Minibinder mutations at the surface of a Phd/YefM antitoxin

The target was a Phd/YefM family antitoxin from a type II toxin-antitoxin system of Actinomycetes, or possibly one domain of that protein. Its site spanned several helices and a short strand, mixing hydrophobic and charged side chains.

Target sequence: MTNLTISQANQTGISGLVSSAESGEEITLSRHGRPVASVVATHELEELKRDSESLRDVALVMARMATDSGVRTDLDQAMDHFGISRTELEDEIDAGLHDL

Starting binder, 88 residues: MSEEFKREFRKRAFEALKEGSPELTAELMRFVLKEAIKEGGPYWVPKPPPDAPPSLASVFEIMSGFASEEDKKFLKELAEELLEEVLK

Predicted complex (target, then binder):
Amino acid sequence: MTNLTISQANQTGISGLVSSAESGEEITLSRHGRPVASVVATHELEELKRDSESLRDVALVMARMATDSGVRTDLDQAMDHFGISRTELEDEIDAGLHDL
Amino acid sequence: MSEEFKREFRKRAFEALKEGSPELTAELMRFVLKEAIKEGGPYWVPKPPPDAPPSLASVFEIMSGFASEEDKKFLKELAEELLEEVLK
């Protein structure tokens, strides 16, 4: 982790900060000794978002399996909710497009 | 549910989770729904939340609606395996 004041960041320049971030360096910009911003590579940010979403997905699976609202719907209404046609699925099954 | 279906479901669930792909999750939902249709019953399932496209949680919820008690144990164990994968 590299900590720069705003003045030091200006002396380094945008091109230099971008190059450091792309190489995997974590850059923190500080004001009066307090961190206020960071420069990160786009791919690192996207990876962090993906990891966060995966954790949320699993946490939600676990929470939903541990609780039950009791509210039920029939399968066809659930399919309609997701925009999935029973008829289309039946056609796929009849055509041998199912994998088992 | 057959052991072959469970094996394939597990594989696809891990793939969908690891890639973070809404497309893979949607394909997994279709895979599960085809199995439900082939088993021939109308089923009562937990009402899905207003999310679109399907989430992994919604896939597990749909399966729980037609799963036997043994199949529900499989789902719980798989969810724990997915959690371990995310936390490593």

All structures, and all verdicts on how a mutation affected binding, came from computation rather than measurement. Each candidate was made by mutating the baseline, the best binder so far, and was compared with it.

1. The first candidate carried E61S, in the binder's third helix, where the glutamate had formed a salt bridge with target R64. Predicted binding was unchanged. The serine made no lasting target contact, so the salt bridge appeared dispensable. The starting design remained the baseline.

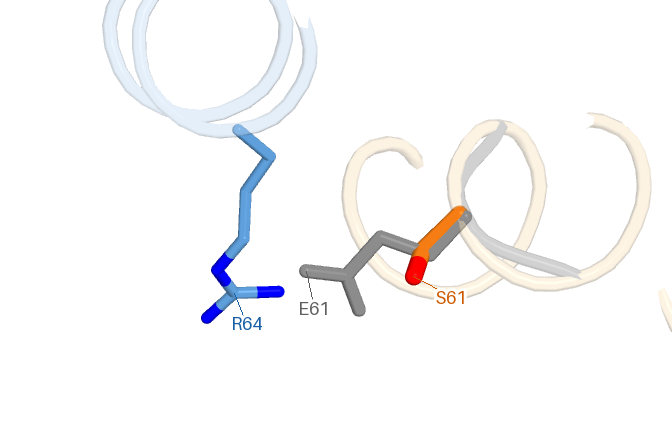
E61S beside target R64, with the old side chain in gray, the new one in orange and target residues in blue. In every panel, a dashed line is a polar contact in that particular model; a bond that most other predictions lack is treated as absent in the text.

2. W44L replaced a tryptophan on the binder's strand that had rested against target R72, T73 and D74. The prediction stayed about level, and the mutation was not kept. Leucine reached only D74, suggesting that the large ring's extra coverage contributed little.

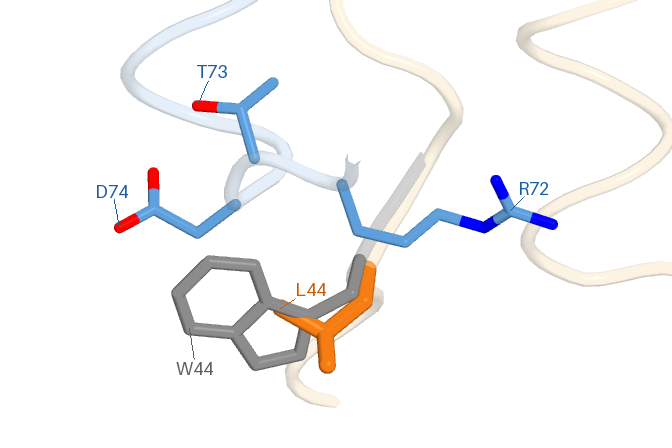
W44L with target R72, T73 and D74.

3. G20A added a methyl group in the loop after the binder's first helix, where glycine had made no stable target contact. Computed binding went up, and this candidate became the baseline. The alanine packed against target R50, while binder Y43 gained contact with target L75, and binder V45 with target T73 and L75. The methyl group may have both added contact and stiffened the loop.

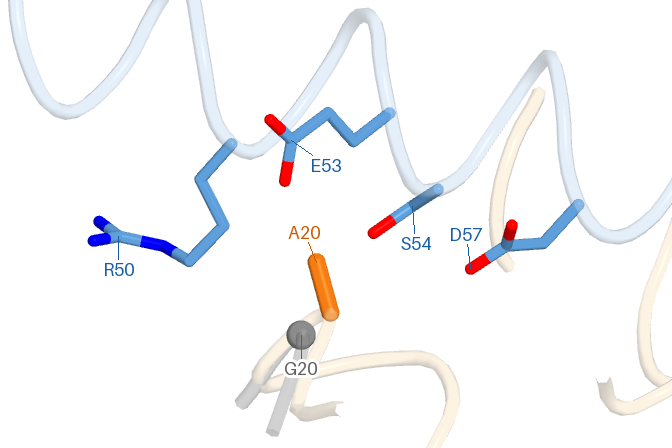
G20A with target R50, E53, S54 and D57.

4. E27S/Y43I/A79R changed three regions of the binder. E27, in the second helix, had no lasting target contact; Y43, just before the strand, packed against target L75 and shared a backbone hydrogen bond with it; A79, in the fourth helix, grazed target V61, M62 and M65. The candidate came out ahead in the prediction, and all three mutations joined the baseline. S27 stayed clear of the target, I43 preserved both interactions with L75, and R79 lay against V61 and M65, probably using its long aliphatic stem. Elsewhere, binder A36 reached target L75, binder L83 reached target M62, and binder S58 hydrogen-bonded to target R64, although binder V45 and F60 lost some packing. No single mutation could be credited.

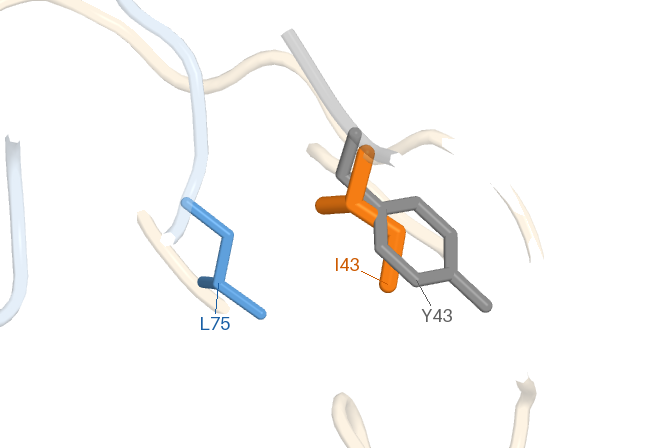
Y43I with target L75.

5. W44L was tried on the new baseline, where the tryptophan still covered target R72, T73 and D74. Again there was no appreciable predicted effect. Leucine touched only D74, reinforcing the inference that the ring was optional. The baseline stood.

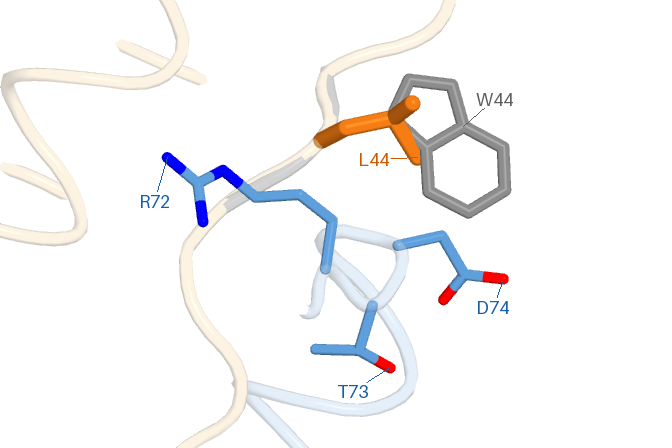
W44L beside target R72, T73 and D74.

6. L17Y/L33V/E61R altered three binder helices. L17 had touched target S54 and V58, L33 had nestled among target L75, M79, I84 and L89, and E61 had paired with target R64. Predicted binding was sharply reduced, and the set was discarded. Y17 retained the leucine's contacts, but the shorter V33 lost L75, and R61 lay against R64 without a salt bridge. Charge repulsion and looser hydrophobic packing were both plausible causes, which this candidate could not separate.

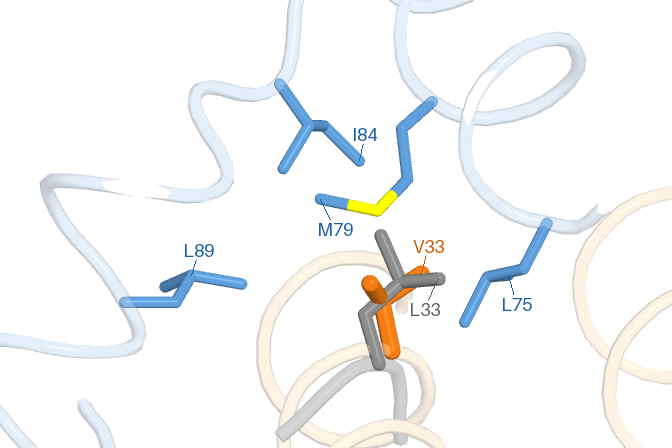
L33V with target L75, M79, I84 and L89.

7. L83Q put a polar side chain in the binder's fourth helix, where leucine had contacted target V58 and M62. Computed binding held steady, leaving the baseline in place. Glutamine touched the same residues, so a strictly hydrophobic side chain seemed unnecessary here.

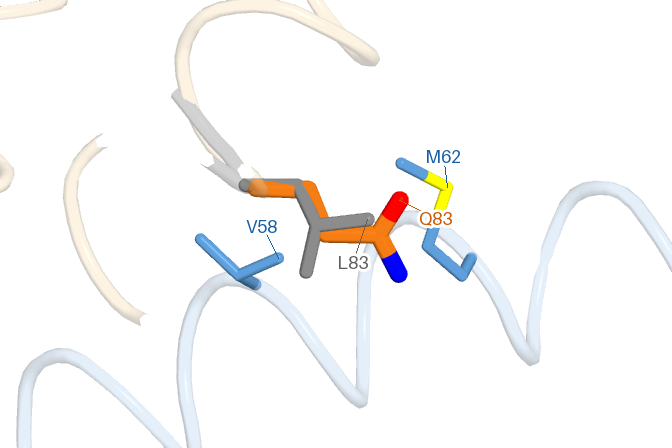
L83Q with target V58 and M62.

8. In K34F/A52S/P54T, the second-helix lysine had lain against target L89, E92 and I93, forming a salt bridge with E92. In a binder loop, A52 had made a backbone hydrogen bond to target H81, and P54 had touched target F82. The predicted effect was neutral, and none was kept. F34 gave up the salt bridge but also reached target H98, S52 added a hydrogen bond to H81, and T54 only brushed F82. Gains and losses may have cancelled.

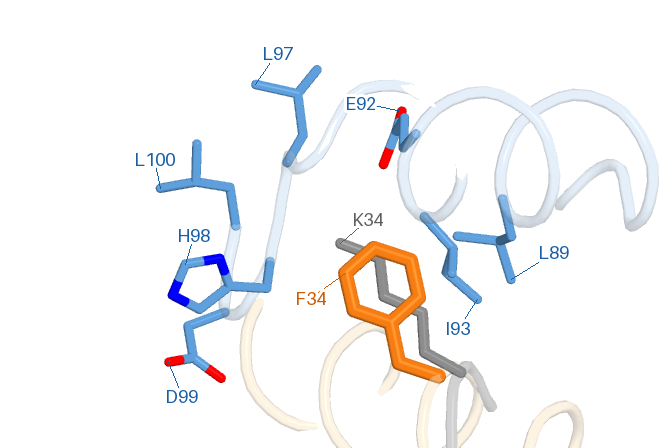
K34F with target L89, E92, I93 and L97 through L100.

9. The next candidate was L17V/W44E/L82I. Binder L17 had contacted target S54 and V58, W44 had covered target R72 through D74, and L82, in the fourth helix, had skimmed target V58. It came out level in the prediction, and the baseline stood. V17 kept its backbone hydrogen bond to S54 but lost V58, while E44 and I82 made only glancing contact. The side-chain packing given up at binder positions 17 and 44 appeared to matter little.

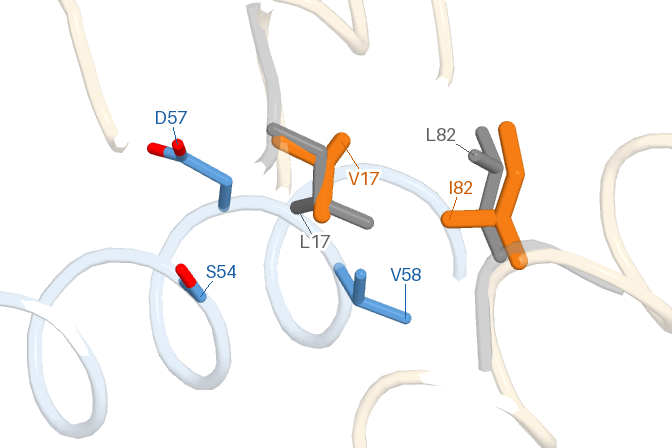
L17V and L82I with target S54, D57 and V58.

10. K18Y replaced a lysine in the binder's first helix that had only grazed target R50 and S54. Computed binding fell steeply, and the mutation was dropped. No reliable bound arrangement emerged, and the lysine's sparse contacts did not explain so large a loss.

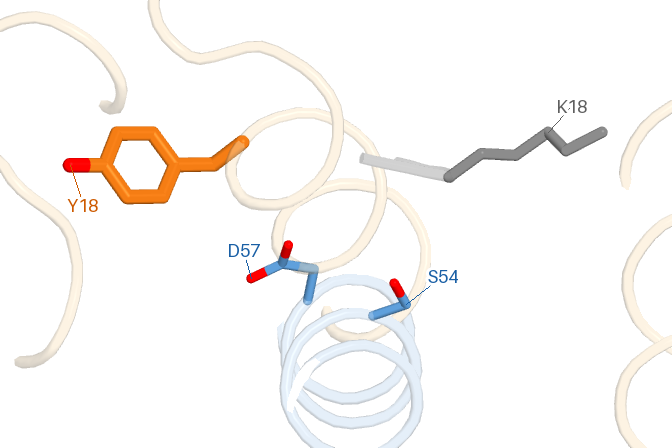
K18Y overlaid on the baseline's pose, with target S54 and D57.

11. E61Y exchanged the binder's salt-bridge partner for target R64 for an aromatic residue. This was predicted to impair binding and was not kept. Tyrosine packed against target R64 and M65, but the hydrogen bond from binder S58 to R64 disappeared, as did binder L83's contact with target M62. Since serine had been tolerated earlier, the ring's bulk was a likelier cause than the missing charge.

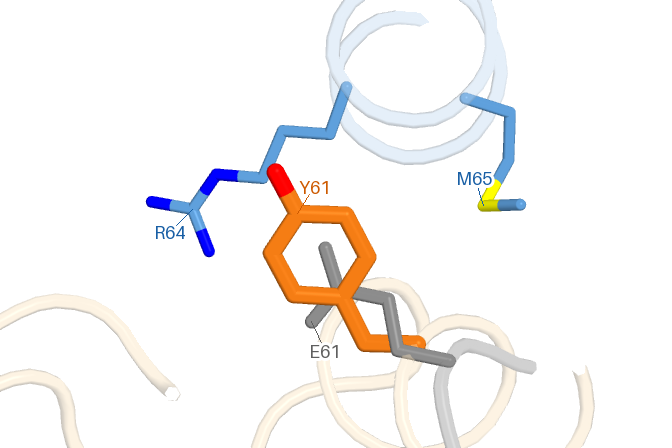
E61Y with target R64 and M65.

12. I43V/K47E/R79M changed binder residues that had touched target L75, target V71 and T73, and target V61 and M65, respectively. The candidate came out behind in the prediction and was set aside. V43 retained its contacts and M79 added target M62. E47, in the loop after the strand, kept its backbone hydrogen bond to V71 but lost T73, and binder W44 lost target R72. Poorer packing along the strand or the added negative charge may have contributed, but neither was isolated.

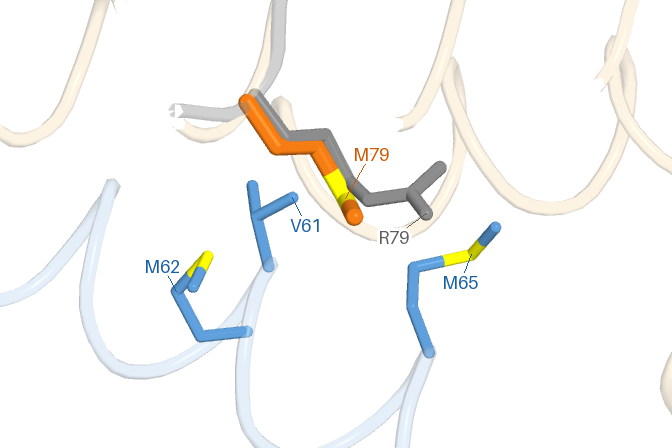
R79M with target V61, M62 and M65.

13. E61R, now alone, reversed the binder charge that had paired with target R64. The predicted effect was strongly negative, and the baseline stood. The complex could not be modelled with confidence. A bulky positive side chain facing R64 probably brought repulsion and crowding, and this mutation could by itself have accounted for candidate 6.

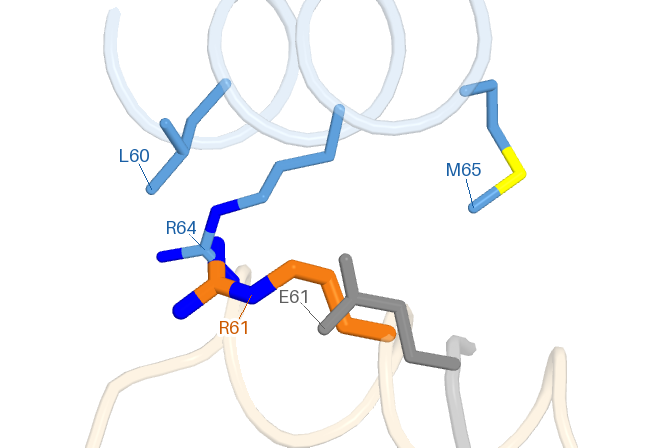
E61R overlaid on the baseline's pose, with target L60, R64 and M65.

14. I37D/K38F/R79V combined mutations in the binder's second and fourth helices. I37 had packed against target R86, L89 and I93, K38 against target I93, and R79 against target V61 and M65. Predicted binding was greatly reduced, and the set was rejected. No dependable docking was found. Forcing a charged aspartate against L89 and I93 was a likely cause, though the other mutations could have shared the blame.

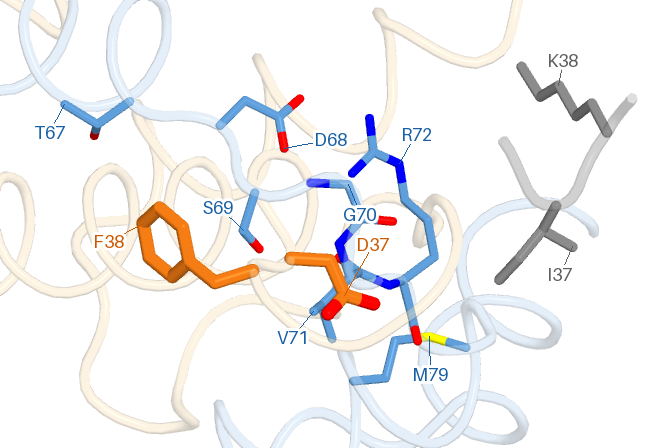
I37D and K38F overlaid on the baseline's pose, with target T67 through R72 and M79.

15. F60K replaced a phenylalanine in the binder's third helix that had leaned on target V61. The candidate fell far behind in the prediction and was dropped. Its placement on the target was uncertain. Lysine presumably suited this hydrophobic contact poorly, and losing the ring may also have loosened the binder's own fold.

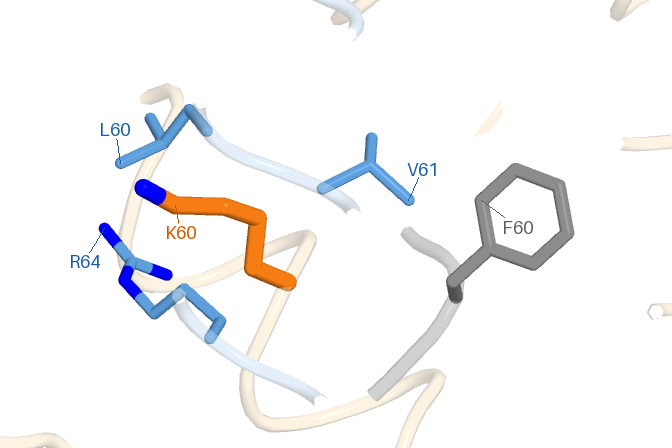
F60K overlaid on the baseline's pose, with target L60, V61 and R64.

16. In E19Q/M29W/L33I, binder E19 had just brushed target R50. On the binder's second helix, M29 had contacted target F82 and I84, and L33 had contacted target L75, M79, I84 and L89. Computed binding went down markedly, so the baseline stood. No credible complex was obtained. Bulky tryptophan and beta-branched isoleucine may have fitted this hydrophobic patch badly, but their effects could not be separated from each other or from E19Q.

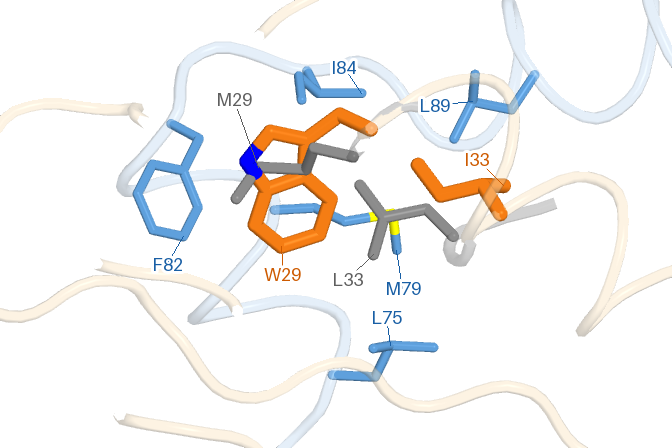
L33I and M29W overlaid on the baseline's pose, with target L75, M79, F82, I84 and L89.

17. V86A shortened a residue near the end of the binder's fourth helix that had touched target S54, L55 and V58. Predicted binding was essentially unchanged, and the mutation was not adopted. Alanine lost S54, while neighboring binder L87 gained target L55, perhaps compensating.

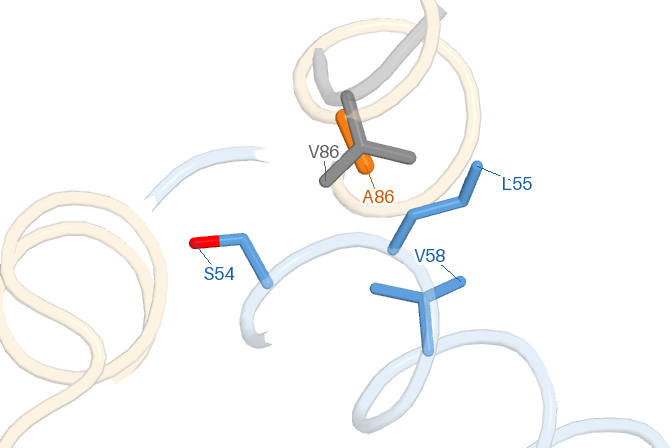
V86A with target S54, L55 and V58.

18. R30T removed an arginine from the binder's second helix that had formed salt bridges with target E88 and E92 and packed against target L89. The prediction showed no clear difference, and the baseline stood. Threonine only grazed L89, suggesting that these charge pairs added little, perhaps because water competed for them.

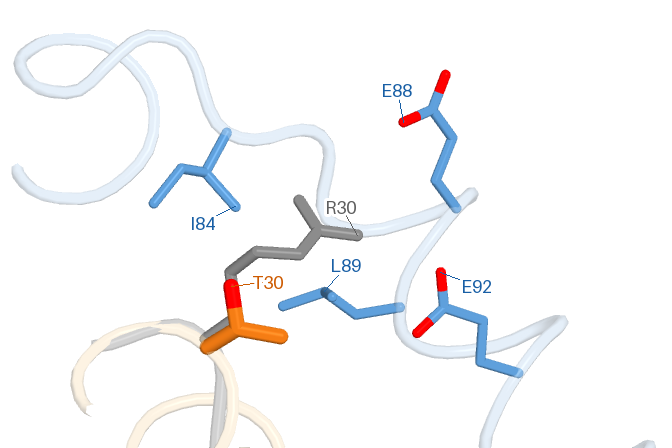
R30T with target I84, E88, L89 and E92.

The best design was candidate 4, carrying G20A/E27S/Y43I/A79R. Its predicted binding was greatly improved over the start, and its interface was modelled with confidence.

Final binder: MSEEFKREFRKRAFEALKEASPELTASLMRFVLKEAIKEGGPIWVPKPPPDAPPSLASVFEIMSGFASEEDKKFLKELREELLEEVLK

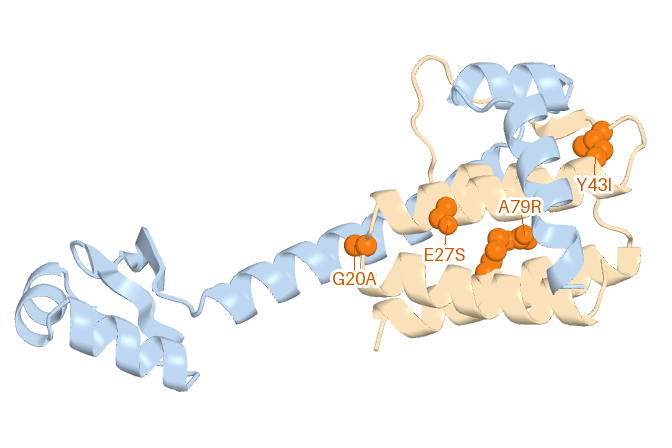
The final complex, with the target in pale blue, the binder in pale orange and side chains that differ from the start as orange spheres.

For this target, the predictions favored hydrophobic contact across two surfaces. Binder M29, L33 and I37 covered the patch around target L75, M79, F82, I84 and L89, although their individual importance was never isolated. Binder F60 and the long side chain of R79 covered target V61 and, for R79, M65. Backbone hydrogen bonds from binder positions 43, 45 and 47 ran along target L75, T73 and V71, while the side chain at 44 could vary.

The predictions also favored alanine over glycine at binder position 20, lysine over tyrosine at 18, and glutamate or a small serine at 61. They tolerated the loss of salt bridges at 30, 34 and 61, and substitutions at 83 and 86. They argued against a bulky or positive residue facing target R64, against lysine at binder position 60 and, less certainly, against added charge or altered shape at binder positions 29, 33 and 37.